A loop tryptophan stands out in the site this nanobody addresses on its target, a DUF1801 domain-containing protein. Every structure and effect described here is computed, and none rests on a binding measurement.

Target sequence: MKKNEQNVHTYIQSFPAHVQVKLQKLREIIKQCDPDVEEKIAWGVPTFYDHGYLLQIAAYQTYIGFYTNPEALQHFEKRLAPYKTNHKNTTHLPLDVDIDETLIKDMVTYCVQMNRKKSK

Starting nanobody: QLQLVESGGGLVQAGGSMRLSCAASRNIGIPVAGWHRQAPGKQRELVAKIFGDVLDYADSVKGRFTISRDNTKNTVYLQMNSLKVEDTAVYYCAALYASSPSDYWGQGTQVTVSS

Predicted starting complex, target first:
Amino acid sequence: MKKNEQNVHTYIQSFPAHVQVKLQKLREIIKQCDPDVEEKIAWGVPTFYDHGYLLQIAAYQTYIGFYTNPEALQHFEKRLAPYKTNHKNTTHLPLDVDIDETLIKDMVTYCVQMNRKKSK
Amino acid sequence: QLQLVESGGGLVQAGGSMRLSCAASRNIGIPVAGWHRQAPGKQRELVAKIFGDVLDYADSVKGRFTISRDNTKNTVYLQMNSLKVEDTAVYYCAALYASSPSDYWGQGTQVTVSS
């Protein structure tokens, strides 16, 4: 983990341009779905909070990891069938495939709703 | 409430090995767990993590440390080989628990590597 990634902006800038575009798109969708979201670097990666942990994203060599609560991954299991998952908390978004914005928006919205229902 | 308890620290000679354990009080959808360390006078740094299906390591420990998890025991391990004096630190287990407002942390275990 590099010390220069102190915020989500600098994390994204540390990657090649084609990766930056996808990371920025995901970041924008998350903020559109949840204008109150807090974003920061936690565990070396962009991490998003609203009434607790919401989701994380992380870039790897061939994909972006999209990390959610297990309930969200289970809820969207049929729509996630085209993607590699660990069937628990991780969805792989390949770098060579366009982001399915509708799917991502629906997943983020679901996660926000679940967090707000469980909030204490 | 999730509780994390570290064990396995102590004194070891340079070149030696040591295994740290972190037992969690519950087995629930932890998206990330791992180990941080803090040497005297330095900031706490992430050493190793299990992040979904991915194992990730700080550059300073790659090839020497191995993180693993036993889900049946709710335990995360850090196998530390080829230890150096620079590895001397308090090692903290941490986890991000689903829907938690913040990370959960253990109390830390001292690892001292003598020359």
């Amino acid at each position: 983990m590099k010390k220069n990634e102190q915020n989500v902006h600098t994390y994204i800038q540390s990657f090649p341009a084609h990766v930056q575009v996808k990371l920025q798109k995901l970041r924008e969708i998350i903020k559109q779905c949840d204008p109150d979201v807090e974003e920061k670097i936690a565990w070396g990666v962009p991490t998003f909070y609203d009434h607790g942990y919401l989701l994380q994203i992380a870039a790897y060599q061939t994909y972006i990891g999209f990390y959610t609560n297990p309930e969200a991954l289970q809820h969207f299991e049929k729509r996630l069938a085209p993607y590699k998952t660990n069937h628990k908390n991780t969805t792989h978004l390949p770098l060579d495939v366009d982001i399915d914005e509708t799917l991502i928006k629906d997943m983020v919205t679901y996660c926000v709703q679940m967090n707000r229902k469980k909030s204490k | 409430q999730l509780q994390l308890v570290e064990s396995g620290g102590g004194l070891v000679q340079a070149g030696g090995s040591m295994r740290l354990s972190c037992a969690a009080s519950r087995n629930i959808g932890i998206p990330v767990a791992g180990w941080h360390r803090q040497a005297p006078g330095k900031q706490r740094e992430l050493v190793a993590k299990i992040f979904g299906d991915v194992l990730d390591y700080a550059d300073s420990v790659k090839g020497r440390f191995t993180i693993s998890r036993d889900n049946t025991k709710n335990t995360v391990y850090l196998q530390m080989n080829s230890l150096k004096v620079e590895d001397t630190a308090v090692y903290y287990c941490a986890a991000l628990y689903a829907s938690s407002p913040s990370d959960y942390w253990g109390q830390g275990t001292q690892v001292t590597v003598s020359s």

Numbering is sequential along each chain and follows no antibody scheme. In the starting model, the target tryptophan, W43, is surrounded by binder residues V32, H36, L46, K49, A94 and D103. Each design alters the current lead, initially this nanobody, and is compared with it.

## Design 1

The change is A to G at position 33 in CDR1, where alanine grazes target W43. Predicted binding is weaker, and the change is dropped. No reliable pose emerges, but glycine may loosen the backbone beside binder V32.

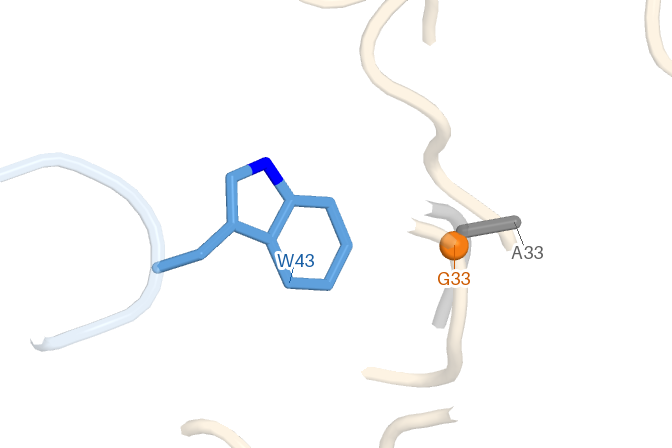
A to G at position 33 near target W43, with the old side chain gray, the new orange and target residues blue. These views use one predicted model apiece and draw its polar contacts as dashes; the text goes by what most predictions agree on, which may be fewer bonds.

## Design 2

Y to S at position 97 removes a CDR3 ring that only brushes target Y53. Predicted binding is essentially unchanged, and the current lead stays. Serine keeps the marginal contact, while binder S100 loses its backbone hydrogen bond with target Y53. Neither ring nor bond appears essential.

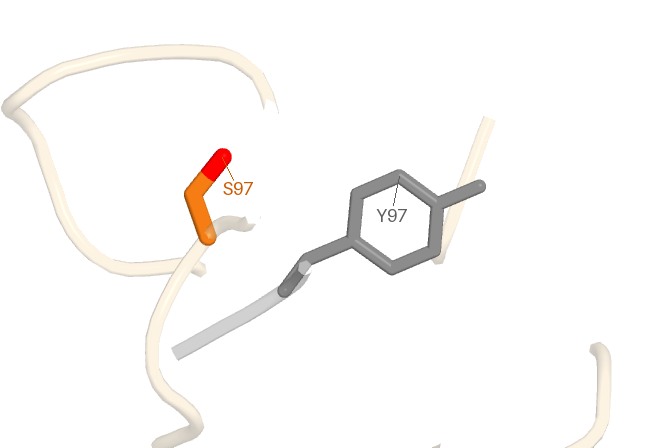
Y to S at position 97, with no target residue near enough to draw.

## Design 3

G to F at position 29 replaces a CDR1 glycine that scarcely reaches target P70. Predicted binding is much stronger, and this becomes the current lead. The phenylalanine packs against target Y53, N69, P70 and N89. The newly buried surface probably outweighs the loss of contact between binder F51 and target A58, and of the binder S100 backbone bond.

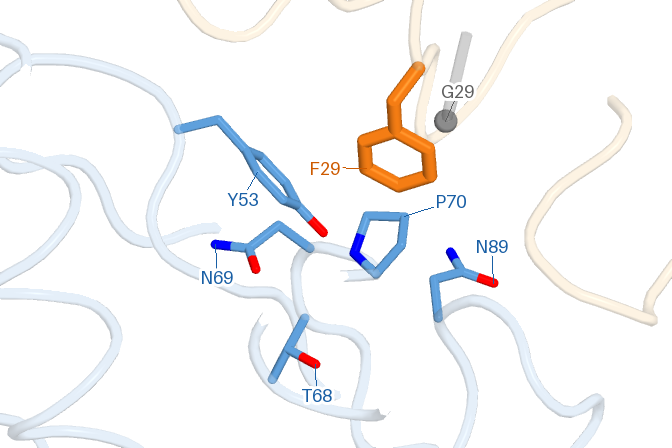
G to F at position 29, among target Y53, T68, N69, P70 and N89.

## Design 4

This design combines G to D at position 34, Y to N at position 57 and L to F at position 96. The glycine grazes target W43, the tyrosine shares a backbone hydrogen bond with target M1, and the leucine rests against target W43 and Y53. Predicted binding is sharply reduced, and none is kept. The complex cannot be modelled with confidence. Charge or extra bulk near the tryptophan could be responsible, but the effects cannot be separated.

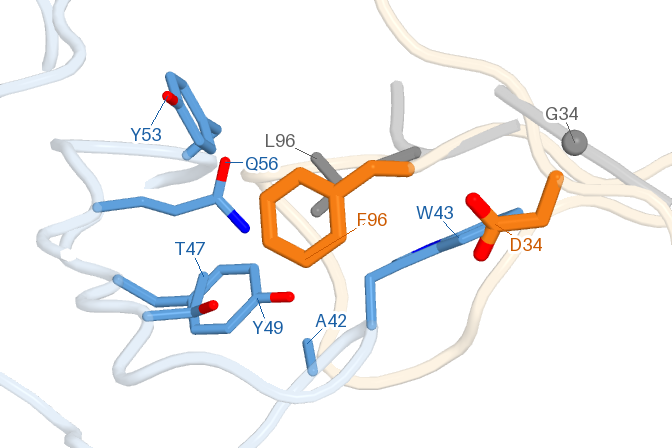
L to F at position 96 and G to D at position 34, laid onto the earlier pose near target W43, Y49 and Y53.

## Design 5

P to Y at position 101 replaces a CDR3 proline in slight contact with target K40. Predicted binding is about the same, so proline stays. The tyrosine lies against target Y49, H51 and G52, hydrogen-bonds to the H51 backbone, and bonds to K40 through its own backbone. These added contacts do not explain the neutral result.

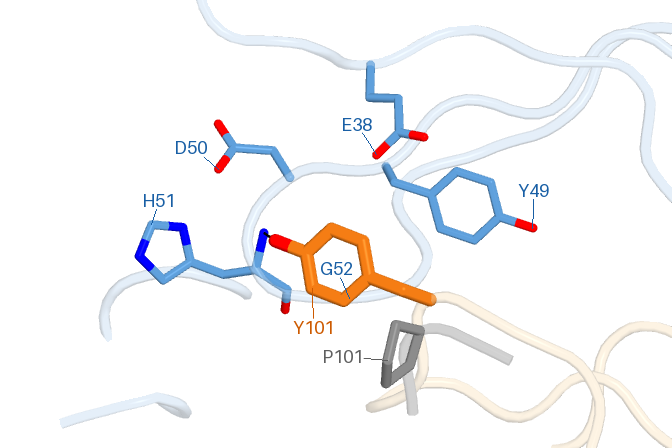
P to Y at position 101, beside target E38, Y49, D50, H51 and G52.

## Design 6

The changes are D to E at position 56, L to P at position 96 and A to K at position 98. The aspartate contacts target M1, the leucine touches target W43 and Y53, and the alanine pairs its backbone with that of Y53. Together they are predicted to diminish binding greatly and are discarded. No dependable pose results. Proline, which restricts the backbone and lacks an amide hydrogen, may distort CDR3, though it is not tested alone.

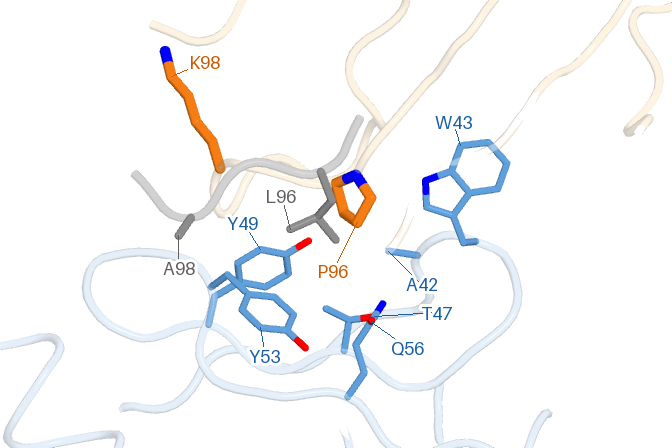
L to P at position 96 and A to K at position 98, near target W43, Y49 and Y53.

## Design 7

F to L at position 51 alters a CDR2 residue lying against target V45, Q56 and Y67. Predicted binding is improved, and leucine joins the current lead. It keeps the contacts with V45 and Y67 and gives up Q56. A smaller hydrophobic side chain may fit this strand surface more comfortably, without crowding the polar glutamine.

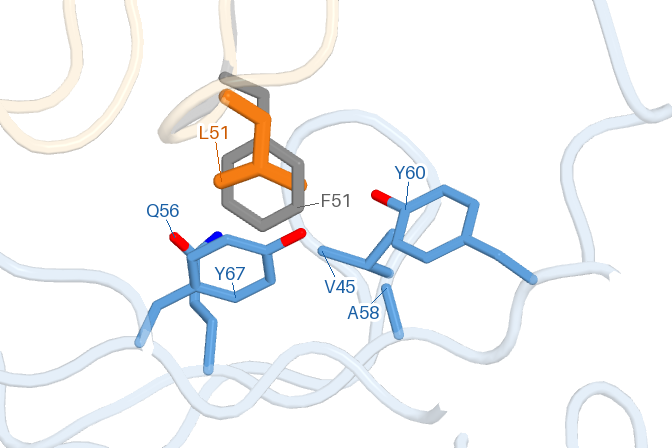
F to L at position 51, facing target V45, Q56, A58, Y60 and Y67.

## Design 8

A to S at position 98 adds a hydroxyl where the binder backbone hydrogen-bonds to that of target Y53. Predicted binding is effectively unchanged, and alanine is retained. Serine makes the same bond, consistent with a contact that depends little on the side chain.

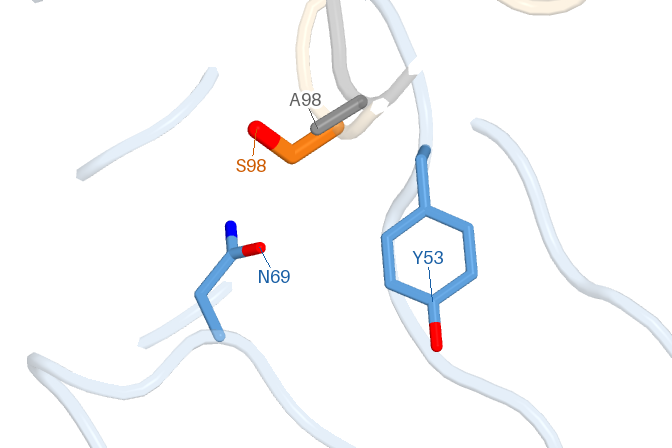
A to S at position 98, near target Y53 and N69.

## Design 9

F to Q at position 29 comes with G to N at position 52 and P to V at position 101. The phenylalanine covers target Y53, N69, P70 and N89. The glycine lightly touches target Y67, N86, N89 and T90, and the proline skims target K40 and Y49. Predicted binding is far weaker, and the current lead stands.

The glutamine retains only target P70, and the valine makes glancing contacts. The asparagine packs against target Y67 and T90 and hydrogen-bonds to N89 and T90. Given design 3, lost aromatic packing is a plausible cause, although the other changes may contribute.

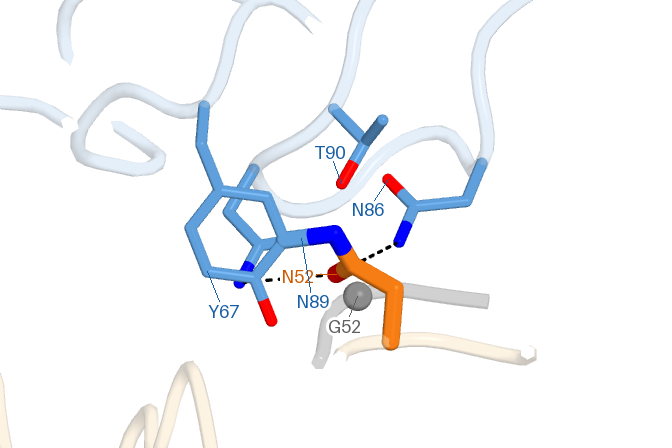
G to N at position 52, among target Y67, N86, N89 and T90.

## Design 10

D to G at position 103 removes a CDR3 side chain that both touches and hydrogen-bonds to target W43. This is predicted to diminish binding severely, so aspartate stays. Glycine makes no lasting target contact. The carboxylate probably secures the tryptophan by accepting a bond from its indole NH, and glycine may also slacken the loop.

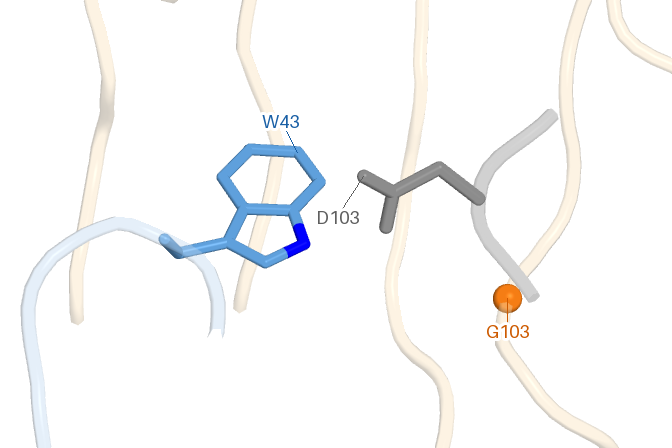
D to G at position 103, beside target W43.

## Design 11

The changes are A to V at position 33, Y to A at position 97 and P to Y at position 101. Beforehand, the alanine grazes target W43, the tyrosine has no persistent contact, and the proline brushes target K40 and Y49. The combination is predicted to boost binding, and all three enter the current lead.

Binder V33 and A97 only skim target W43 and Y53, respectively. Binder Y101 again lies against target Y49, H51 and G52, with hydrogen bonds to K40 and H51. Because it was neutral alone in design 5, the gain may depend on the accompanying changes or on the leucine now at position 51.

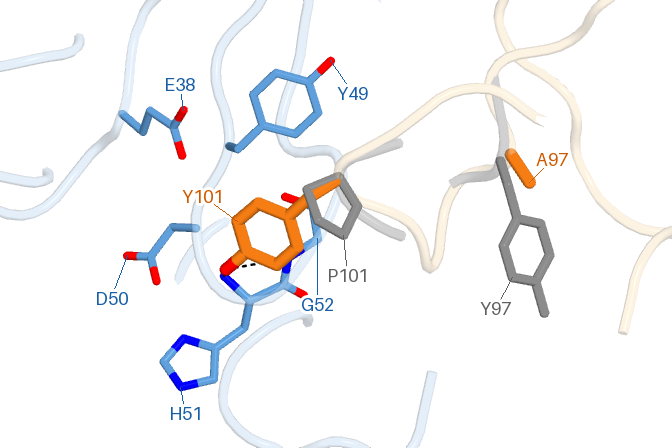
P to Y at position 101 and Y to A at position 97, with target E38, Y49, D50, H51 and G52.

## Design 12

L to D at position 96 replaces a leucine now nestled against target Y49 and Y53. Predicted binding is greatly reduced, and leucine is kept. Aspartate hydrogen-bonds to Y49 but loses the packing. That bond probably cannot repay the cost of stripping water from a charge beside aromatic rings.

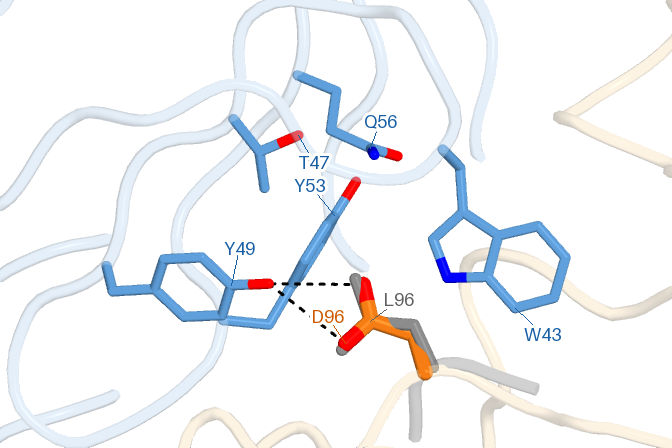
L to D at position 96, among target W43, T47, Y49, Y53 and Q56.

## Design 13

D to I at position 56 alters a CDR2 residue that rests on target M1. Predicted binding holds about level, and the change is not adopted. Isoleucine just reaches target Y60, while binder L46 and D59 lose their contacts with M1. The target's N terminus therefore seems to contribute little through these contacts.

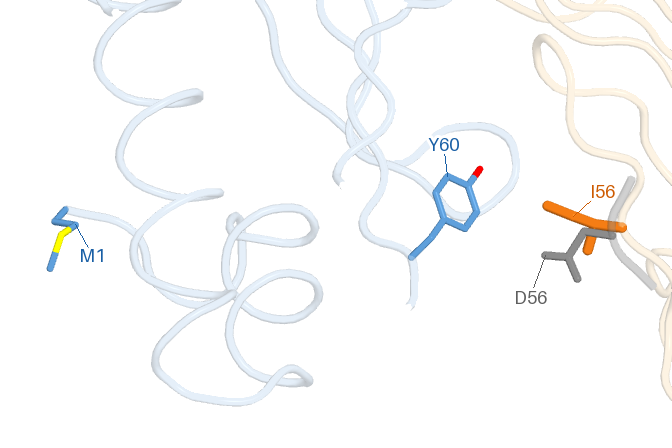
D to I at position 56, near target M1 and Y60.

## Design 14

This design joins F to D at position 29, L to I at position 51 and Y to P at position 101. The old residues occupy, respectively, the target patch around P70, the surface of V45 and Y67, and the stretch around H51. Predicted binding is weaker, and none is carried forward.

The aspartate forms a salt bridge with target K88 and a backbone hydrogen bond to N89. The isoleucine keeps the leucine's partners, while the proline has no stable contact. The new polar interactions apparently do not make up for two lost rings, though no single change is isolated.

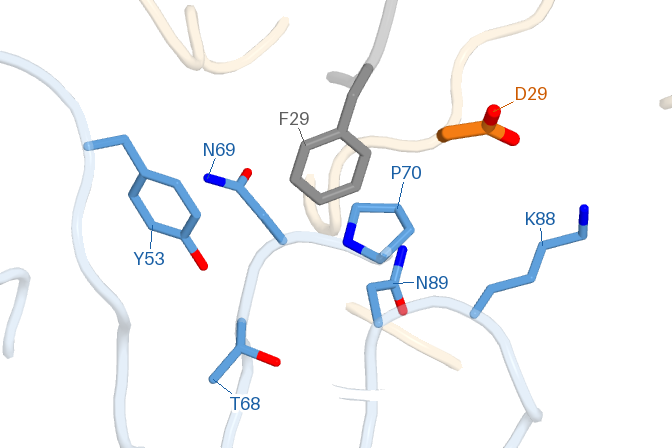
F to D at position 29, near target Y53, P70, K88 and N89.

## Design 15

V to I at position 32 accompanies L to I at position 51 and D to L at position 53. The valine touches target W43, the leucine contacts target V45 and Y67, and the aspartate hydrogen-bonds to target H92. Predicted binding is much weaker, leaving the current lead in place.

Binder I32 adds contact with target Q56, binder I51 loses target V45, and binder L53 trades the hydrogen bond for packing against target N86. The lost bond, a poorer fit of the isoleucines, or both could account for the result.

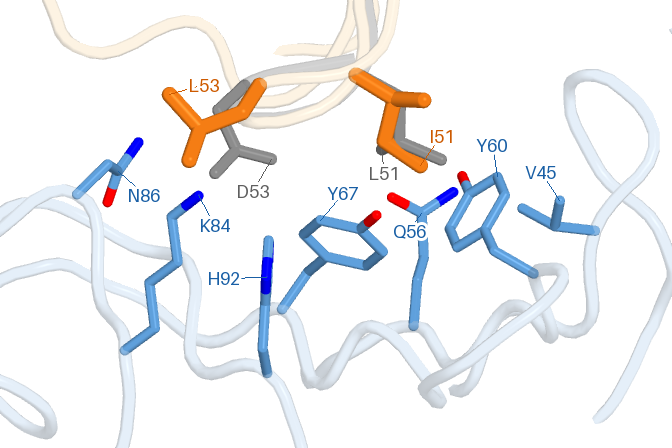
L to I at position 51 and D to L at position 53, near target V45, Y67, N86 and H92.

## Design 16

A to K at position 98 puts a long, charged side chain where the binder backbone pairs with target Y53. Predicted binding is practically unchanged, and alanine remains. The backbone bond persists, as it does with serine. This tolerance suggests that the lysine was not the main problem in design 6.

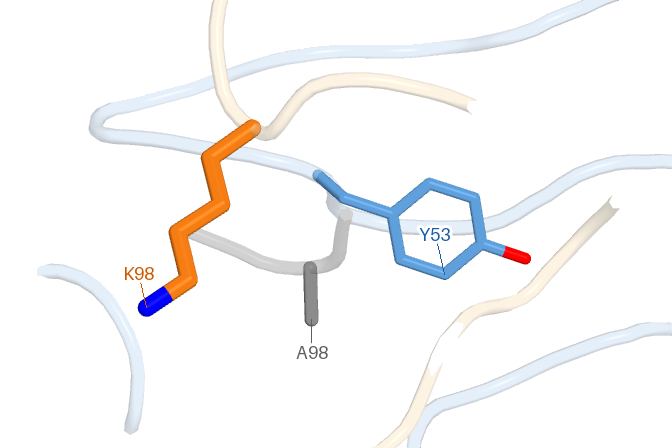
A to K at position 98 beside target Y53, with the old binder laid onto the new pose.

## Design 17

The changes are V to W at position 33, D to Q at position 53 and D to W at position 103. The valine grazes target W43, while the two aspartates hydrogen-bond to target H92 and W43, respectively. Predicted binding is strongly reduced, and the set is rejected. No trustworthy pose is available. Losing binder D103 is a likely contributor given design 10, and two bulky rings may also crowd the site.

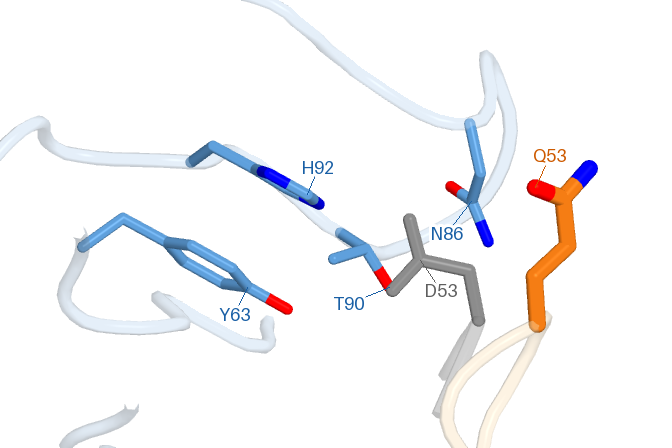
D to Q at position 53, laid onto the earlier pose near target Y63, N86, T90 and H92.

## The final design and the site's preferences

Design 11 is the best overall, with much stronger predicted binding than the start and a confidently modelled interface. It differs from the start by carrying F29, V33, L51, A97 and Y101.

Final sequence: QLQLVESGGGLVQAGGSMRLSCAASRNIFIPVVGWHRQAPGKQRELVAKILGDVLDYADSVKGRFTISRDNTKNTVYLQMNSLKVEDTAVYYCAALAASSYSDYWGQGTQVTVSS

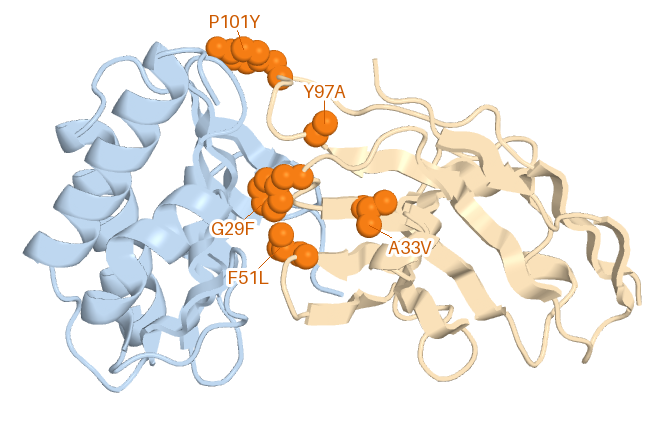
The whole final complex, with the target pale blue, the binder pale orange and side chains that differ from the start as orange spheres.

The predictions favor a binder that encloses target W43 and hydrogen-bonds to it through an aspartate at position 103. They also favor three hydrophobic contacts: phenylalanine at 29 on the target patch around Y53 and P70, leucine at 51 on target V45 and Y67, and leucine at 96 on target Y49 and Y53. Support for binder V33, A97 and Y101, and for keeping binder D53 opposite target H92, comes only from combined changes. Positions 56, 97 and 98 tolerate the single replacements tried.

The models argue against glycine at 33 or 103, a negative charge at 96 and, less directly, polar replacements at 29. On this surface, designs that give up hydrophobic packing have weaker predicted binding even when they gain hydrogen bonds or a salt bridge.